How mutations in a small helical binder change its predicted grip on a Thioalkalivibrio globin

The target is a globin from Thioalkalivibrio, a member of a family of mostly helical proteins that typically hold haem. Its sequence is: MKRTLQPLCDKIGHERIKAVIHAFYGKLRSDAQLGHFFAHIEDFSSHEARISDFWYTAMGGRLEHPPQVDMVGKHFPLGIQDADIDRWLEHFRATTAEHLEPGLAEQWVFMAEGIAGRLRQIVVHHQLR

The binder is a 63-residue miniprotein, and the design we begin from is: MSDSEYRYKIFLDYIKIFGPRFIEFYVENALSEDFDFDDVEPENEEEREIYERAKRIIEERRR

Here is the predicted structure of the unmutated complex.
């Protein structure tokens, strides 16, 4: 029952976080259902770096300039549906499984499911009007 | 800024993204066992509720 002293950001490592995020965005951008949501992003390298830093920070990593939360939340604008969120999660699960030990992949997916839940609330809230 | 101040700000910001489940996750997976809030204070009622919940989890973890 003793909690580990090593934070998740160190168990996975910043470089593997970057690799997972890069591979994940590769899947999203090439997906026929999802790719159009990312057409507005001109500098994917910077975007991927910000998302990687976001996850590193969420997992206990310390950065001189941690990412702003509003920047992350603004990347899934109007028009996203539950089926798109489902597809997003499928890619996230596949990518983490491809790069990480099952236990670490499971922990990261758990956090991503939290984001997905928040996104579904935004979609429903927006559409209830 | 101190480590406590840094982590407190991240904690408050990221709850907005992940929801309340982030409190347990962050305390259990992202903070050291000796983390404290000695040099931070909640600025409003919303922060105080989060702060108090986090303090309870930290206490429980130390048992």
């Amino acid at each position: 029952m003793k909690r580990t002293l090593q934070p998740l950001c160190d168990k996975i490592g910043h470089e593997r976080i970057k690799a997972v995020i890069h591979a994940f965005y590769g899947k999203l951008r090439s997906d026929a259902q999802l790719g159009h949501f990312f057409a507005h992003i001109e500098d994917f390298s910077s975007h991927e770096a910000r998302i990687s830093d976001f996850w590193y920070t969420a997992m206990g990593g310390r950065l001189e300039h941690p990412p702003q939360v509003d920047m992350v939340g603004k990347h899934f604008p109007l028009g996203i549906q539950d089926a798109d969120i489902d597809r997003w999660l499928e890619h996230f699960r596949a990518t983490t499984a491809e790069h990480l030990e099952p236990g670490l992949a499971e922990q990261w997916v758990f956090m991503a499911e939290g984001i997905a839940g928040r996104l579904r609330q935004i979609v429903v809230h927006h559409q209830l009007r | 800024m101190s480590d406590s101040e840094y982590r407190y700000k991240i904690f408050l910001d990221y709850i907005k993204i992940f929801g309340p489940r982030f409190i347990e996750f962050y305390v259990e997976n992202a903070l050291s066992e000796d983390f404290d809030f000695d040099d931070v204070e909640p600025e409003n009622e919303e922060e105080r509720e989060i702060y108090e919940r986090a303090k309870r989890i930290i206490e429980e973890r130390r048992r």

The binder meets the target on a largely greasy surface. Target helices supply Leu8, Phe54, Trp55, Ala58, Met59, Phe110, Met111 and Ile115, and nearby loops add Leu5, Leu63, Pro66 and Val69. Two positive charges, target Arg62 and Arg118, sit among them. In the starting design, binder helix 1 does much of the work: Asp3 forms a salt bridge with target Arg62, Tyr6 lies against Arg62 and Pro66, and Phe18 reaches Phe54, Trp55, Ala58, Met111 and Ile115. Helix 2 adds Phe22 and Phe25 against target Met111, and Asn29 hydrogen-bonds with Leu8 and Gln107.

Every structure and every outcome below is computed; nothing here has been measured in a laboratory. Each variant is compared with the current lead, the best design so far. Try to guess each answer before reading on.

What does I58L do to the interaction with the target? Ile58 sits in binder helix 3 and has no steady contact with the globin. The prediction is that the mutation tightens the interaction, so Leu58 enters the current lead. Leu58 makes no steady contact either, though its neighbour Arg61 now rests against target Leu5. The contacts at position 58 itself don't explain the gain.

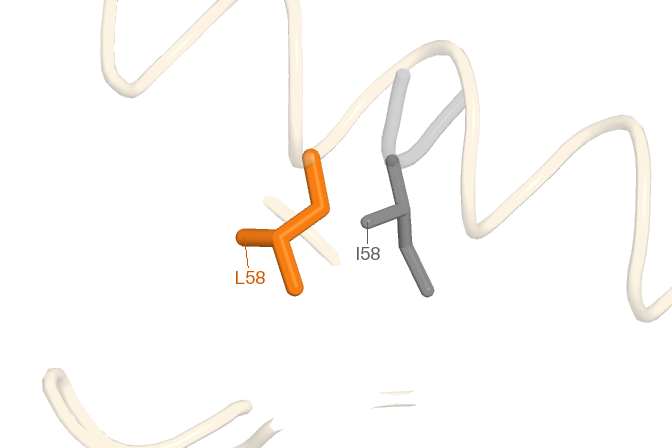
I58L in close-up, with the old side chain gray and the new one orange; target residues would be blue, but none is close enough to be drawn. Throughout, dashed lines are the polar contacts of just the one model drawn; the text counts only contacts that most of the models share.

Would a variant with I17V and E33D be preferred over the current lead? Ile17, in helix 1, packs against target Phe54 and Val69, and its backbone hydrogen-bonds to Arg118. Glu33, in the loop after helix 2, only grazes target Arg3 and Leu5. No; the current lead is predicted to bind better, and it stays. Val17 keeps Val69 but loses Phe54 and the Arg118 bond, perhaps because it is smaller. Asp33 actually gains contacts, with Thr4 and Leu5, so the pair leaves the blame unassigned.

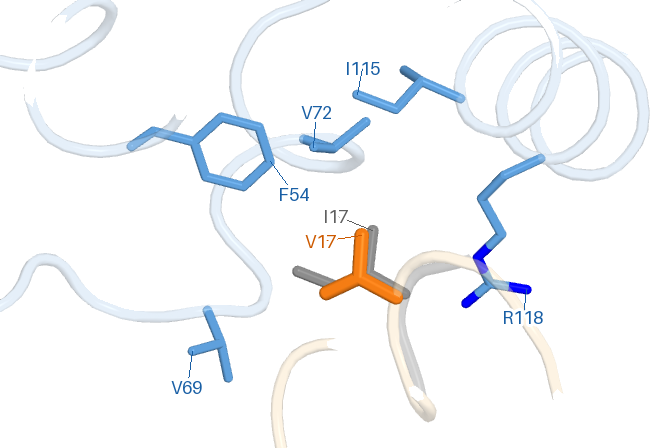
I17V in close-up, beside target residues Phe54, Val69, Val72, Ile115 and Arg118.

How would you characterise the effect of F22L on binding? Phe22, in helix 2, packs against target Phe110 and Gly114. Unfavourable: predicted binding suffers, and the lead is unchanged. Leu22 manages only a light touch on target Ile115. Leucine is greasy too, but it lacks the broad aromatic ring, which is probably what this spot misses.

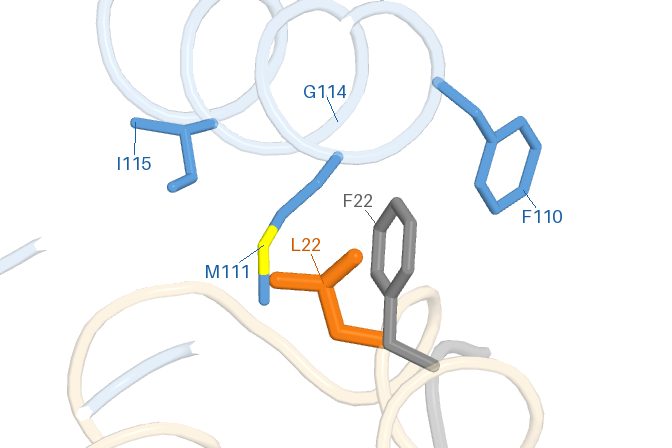
F22L in close-up, beside target residues Phe110, Met111, Gly114 and Ile115.

What happens to the interaction with G19I? Gly19 lies in the turn between helices 1 and 2 and makes only slight contact with target Arg118. The model expects the mutation to loosen the interaction greatly, so glycine stays. Ile19 can't be placed reliably against the target at all. A likely reason is bulk: a branched side chain appears where there was none.

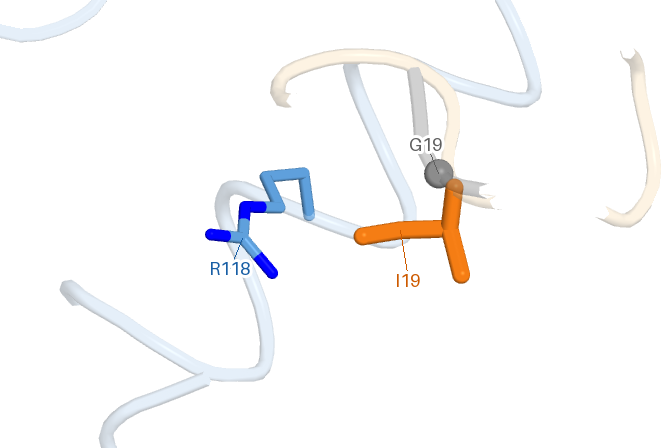
G19I in close-up, beside target residue Arg118.

Is the Y14A variant preferable to the current lead? Tyr14, in helix 1, packs against target Phe54, Thr57, Ala58 and Val69, and hydrogen-bonds to the Phe54 backbone and to Thr57. No, the current lead is predicted to bind better and is kept. Ala14 has no steady contact, and although Ile17 picks up target Ile115, that doesn't make up the loss. Alanine is probably just too small to fill the space.

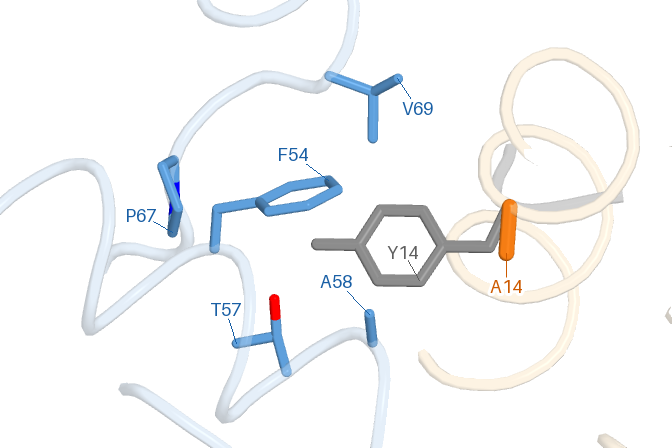
Y14A in close-up, beside target residues Phe54, Thr57, Ala58, Pro67 and Val69.

What is the effect of combining I17T with R61K? Ile17 makes the contacts already described, with target Phe54, Val69 and the Arg118 bond, while Arg61 rests on target Leu5. Unfavourable: binding is predicted to weaken, and the lead holds. Thr17 keeps Val69 and the backbone bond to Arg118 but gives up Phe54; Lys61 hardly meets Leu5, and binder Phe18 loses target Trp55. Threonine's smaller, more polar side chain may suit Phe54 poorly, but two mutations changed at once.

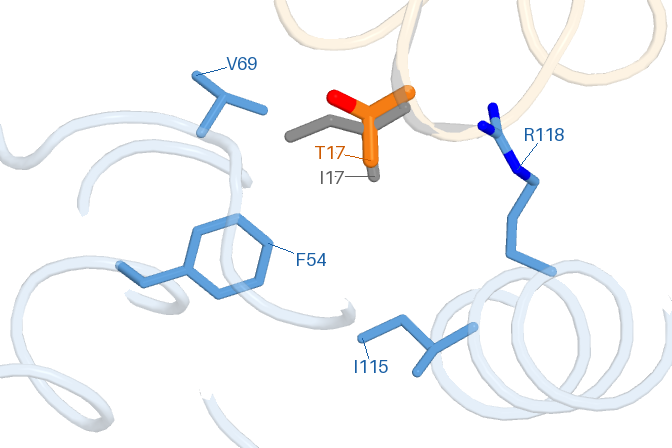
I17T in close-up, beside target residues Phe54, Val69, Ile115 and Arg118.

What do F11M and Y14M together do to the interaction? Phe11 has no steady contact with the target, whereas Tyr14 has the packing and hydrogen bonds seen above. The pair is predicted to tighten the interaction, and both methionines join the current lead. Met14 still packs against target Phe54, Thr57 and Ala58, though the hydrogen bonds and the Val69 contact are gone. Methionine's long, greasy side chain plausibly fills the space that alanine left empty, but Met11, which makes no steady contact, may share the credit.

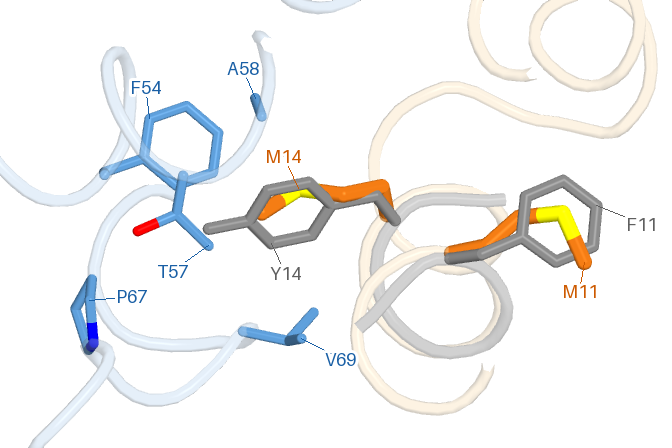
Y14M and F11M in close-up, beside target residues Phe54, Thr57, Ala58, Pro67 and Val69.

Would E33D with L58I be preferred over this new lead? Glu33 and Leu58 each brush target Leu5 and no more. No; the current lead is predicted to bind far better, so it stands. Asp33 packs against target Thr4 and Leu5 and forms a backbone-to-backbone hydrogen bond with Leu5, while Ile58 has no steady contact. On contacts alone this looks like an improvement, so they don't explain the large loss. Note, though, that L58I reverses a mutation that was favourable on its own.

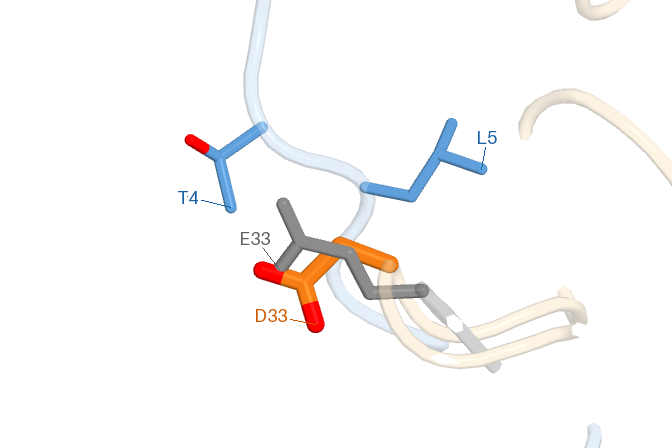
E33D in close-up, beside target residues Thr4 and Leu5.

How do Y6R and F22M together affect binding? Tyr6, in helix 1, packs against target Arg62 and Pro66, and its side chain hydrogen-bonds to the backbone of Leu63. Phe22 packs against target Met111. Highly unfavourable: predicted binding suffers badly, and neither mutation is kept. Neither new side chain settles into a reliable position. Arginine would bring a second positive charge close to target Arg62, a probable problem, but the share due to Met22 is unknown.

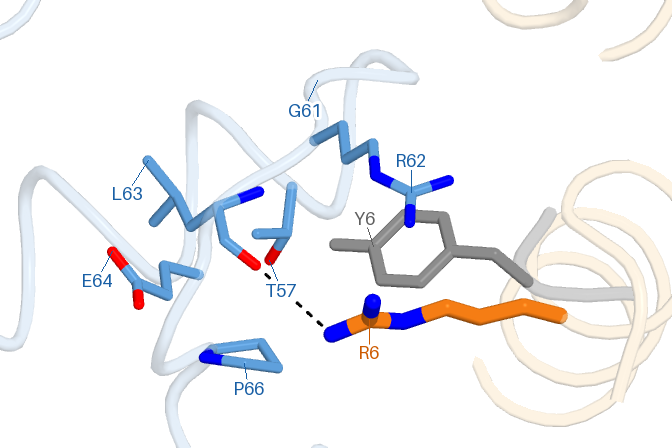
Y6R in close-up, beside target residues Thr57, Gly61, Arg62, Leu63, Glu64 and Pro66.

What do I17Q and V27N do to the interaction? Ile17 now packs against target Phe54, Val69 and Ile115; Val27, in helix 2, just brushes Leu5. The combination is predicted to loosen the interaction severely, and the lead doesn't move. Gln17 has only glancing contacts, with target Val69, Asp70, Met71 and Arg118. Asn27 touches Leu5 as lightly as valine did, while Met14 loses Thr57 and Phe18 loses Trp55. A polar amide is probably a poor match for the greasy surface facing position 17.

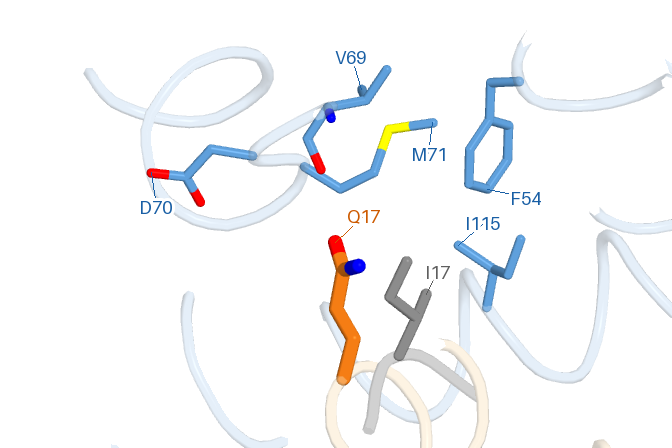
I17Q in close-up, beside target residues Phe54, Val69, Asp70, Met71 and Ile115.

Is E33D, taken alone, preferable to the current lead? Glu33 still makes only slight contact with target Leu5. No, the lead is predicted to bind better, and glutamate remains. Yet Asp33 packs against target Thr4 and Leu5, its side chain hydrogen-bonds to the Leu5 backbone, and Ser32 gains contact with Pro7. More contacts, worse prediction: the visible interface doesn't say why.

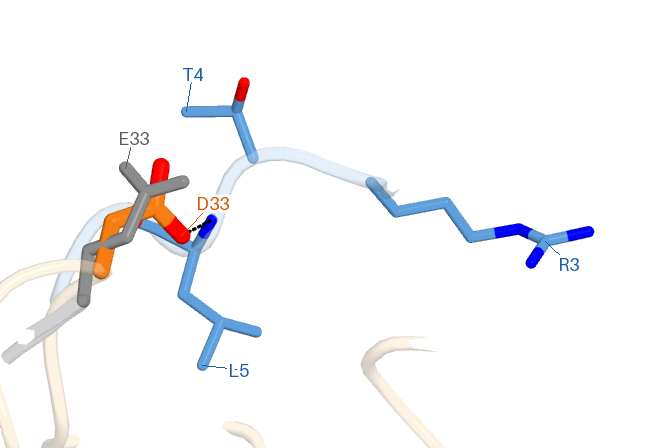
E33D in close-up, beside target residues Arg3, Thr4 and Leu5.

How would you characterise I10L combined with R61Q? Ile10, in helix 1, packs against target Thr57 and Pro66, and Arg61 has no steady contact. Strongly unfavourable: predicted binding drops a long way, and the lead is retained. Leu10 keeps Thr57 but loses Pro66. Gln61 merely grazes target Lys2, and Phe22 gains Gly114. The two greasy side chains at position 10 differ in shape, which may cost the proline contact, though the pair can't be untangled.

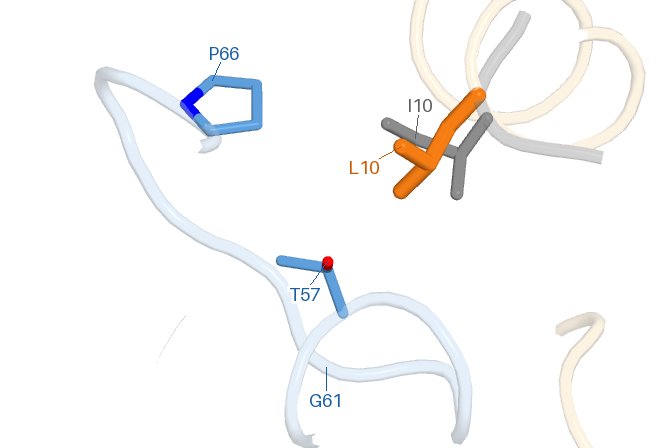
I10L in close-up, beside target residues Thr57, Gly61 and Pro66.

What do D13L and F22N do to the interaction? Asp13, in helix 1, packs against target Val69, and Phe22 against Met111. Together they are predicted to loosen it considerably, so the lead stays as it is. Leu13 still packs against Val69, but Asn22 only skims target Phe110. Elsewhere Tyr6 gains a hydrogen bond to the Gly61 backbone and Glu33 packs on Leu5, while Asn29 loses its bond to Gln107. Putting a small polar group in place of an aromatic ring at position 22 is the likelier fault, but that is not isolated.

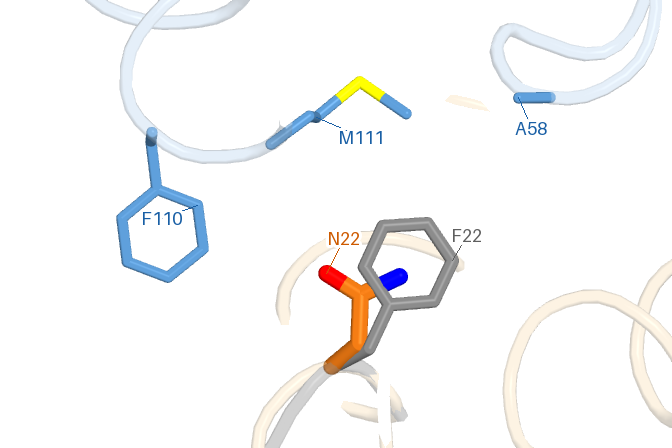
F22N in close-up, beside target residues Ala58, Phe110 and Met111.

Would the I10V variant be preferred over the current lead? Ile10 has the same two partners as before, target Thr57 and Pro66. No; the current lead is predicted to bind better, and isoleucine remains. Val10 only brushes Thr57 and no longer reaches Pro66. Valine is one carbon smaller, which probably leaves it short.

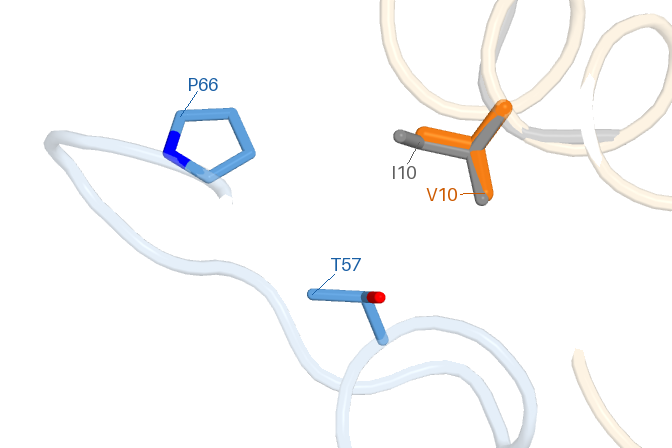
I10V in close-up, beside target residues Thr57 and Pro66.

What is the effect of F25I on binding? Phe25, in helix 2, packs against target Gln107, Phe110 and Met111. Neutral: predicted binding is about the same, and the current lead keeps its phenylalanine. Ile25 holds on to Met111 alone. Around it, Phe18 gains Arg118 but loses Trp55 and Met111, Ile17 loses Phe54, Phe22 gains Ile115 and Asn29 gains Met111. These gains and losses may roughly cancel.

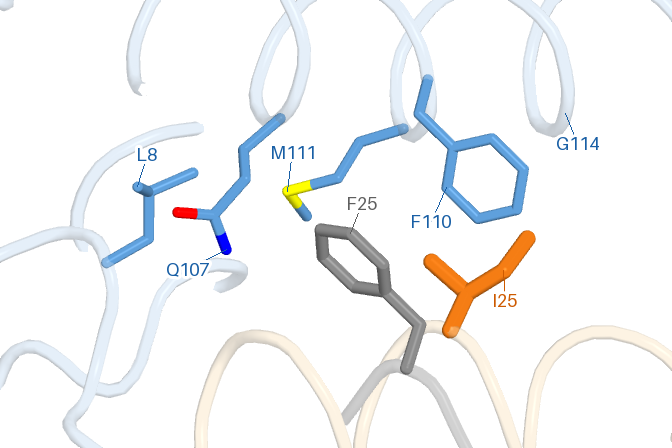
F25I in close-up, beside target residues Leu8, Gln107, Phe110, Met111 and Gly114.

What do F18P and A30V do together? Phe18, near the end of helix 1, packs against target Phe54, Trp55, Met111 and Ile115; Ala30, in helix 2, packs against Met59. The interaction is predicted to loosen drastically, and the lead survives. The binder shifts on the target, Pro18 scarcely meets Gly114, and Met14 and Ile17 lose Thr57 and Phe54 respectively, though Ile17 gains Arg118. Val30 keeps Met59. Losing a large aromatic ring probably matters most, but the mutations came as a pair.

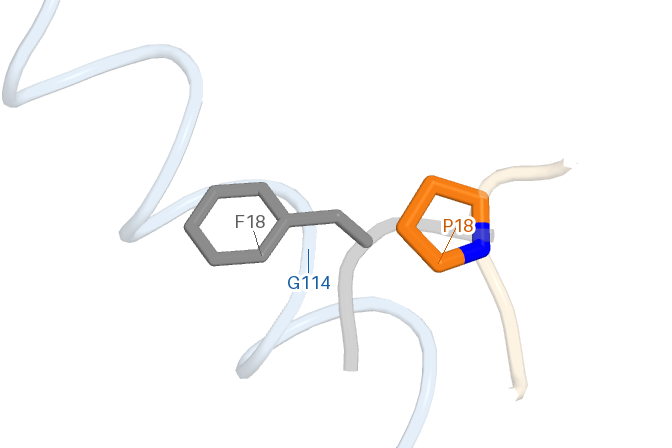
F18P in close-up, with the old binder laid onto the new pose, beside target residue Gly114.

Is a variant carrying Y6Q and R61E preferable? Tyr6 has its packing on target Arg62 and Pro66 and its bond to the Leu63 backbone; Arg61 has no steady contact. No, the current lead is predicted to bind much better and is kept. Gln6 retains the Leu63 bond and Pro66 but drops Arg62. Glu61 barely meets target Arg3, Asp3 packs on Arg62, and binder Arg7 ends up near that same like-charged residue. Glutamine has no aromatic ring to offer, a plausible part of the loss.

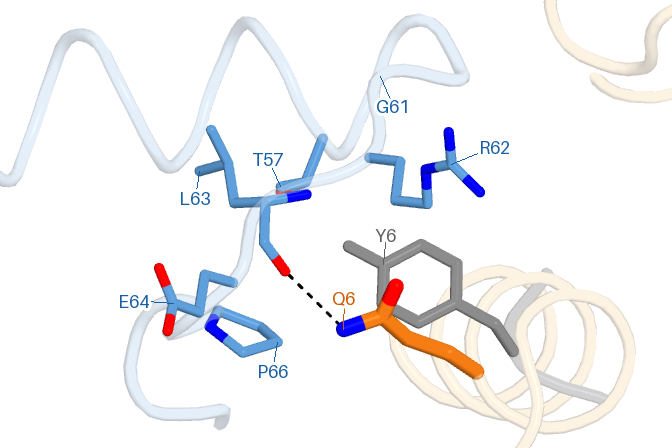
Y6Q in close-up, beside target residues Thr57, Gly61, Arg62, Leu63, Glu64 and Pro66.

How do D13Y and S32P together affect binding? Asp13 packs against target Val69, and Ser32, in the loop after helix 2, just touches Leu5. Favourable: binding is predicted to improve, and both mutations enter the lead. Tyr13 still packs against Val69 and adds a side-chain hydrogen bond to its backbone, while Pro32 has no steady contact. Tyrosine's ring and hydroxyl plausibly suit this spot better than a charged group, but proline's contribution is not separated.

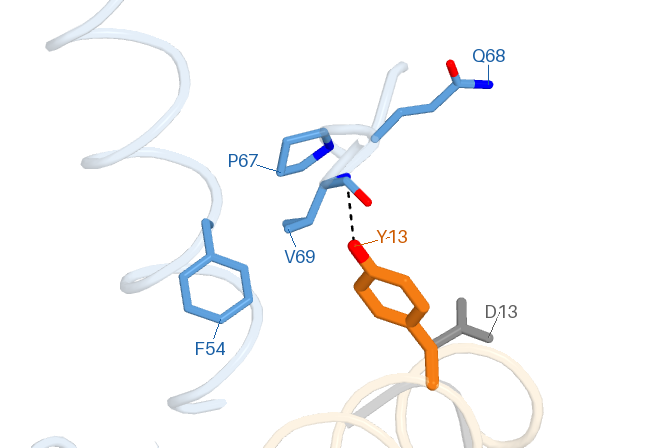
D13Y in close-up, beside target residues Phe54, Pro67, Gln68 and Val69.

That variant is the overall best. It carries F11M, D13Y, Y14M, S32P and I58L, and is predicted to bind far better than the starting design: MSDSEYRYKIMLYMIKIFGPRFIEFYVENALPEDFDFDDVEPENEEEREIYERAKRILEERRR

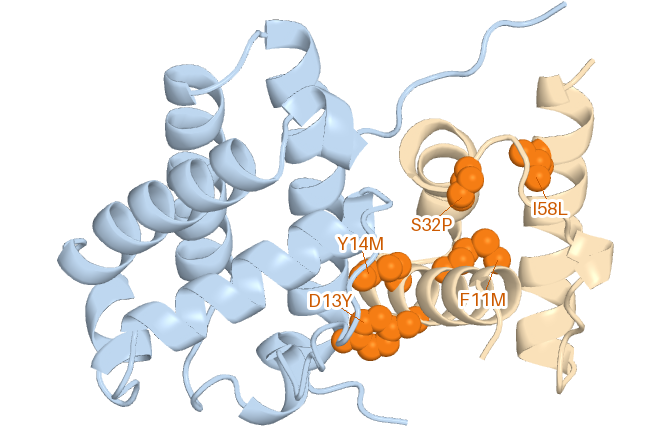
The whole final complex, with the target pale blue, the binder pale orange, and the side chains that differ from the start shown as orange spheres.

So what does this globin want from a binder? The predictions favor a greasy helix 1 with well-chosen sizes. Position 10 favors isoleucine: valine alone does worse, and leucine fares badly in a pair. Position 17 also favors isoleucine, since valine, threonine and glutamine all lose ground, though always alongside another mutation. Position 14 needs reach: alanine fails alone, while methionine belongs to an improved pair. Phenylalanine at 18 covers several target residues, and its one replacement, proline, came with a second mutation and a large loss.

Tyrosine at position 6 seems to matter for target Arg62 and Pro66, though both replacements were tested in pairs. At 13, tyrosine looks promising against Val69, with the same caution. In helix 2, position 22 favors an aromatic ring, while 25 tolerates either phenylalanine or isoleucine.

The predictions also favor avoiding bulk at Gly19, polar groups facing the greasy patch, and extra positive charge near target Arg62. Keep glutamate at 33 and leucine at 58, even though the contacts don't show why. That is a useful warning: counting contacts is not enough to predict which variant comes out ahead.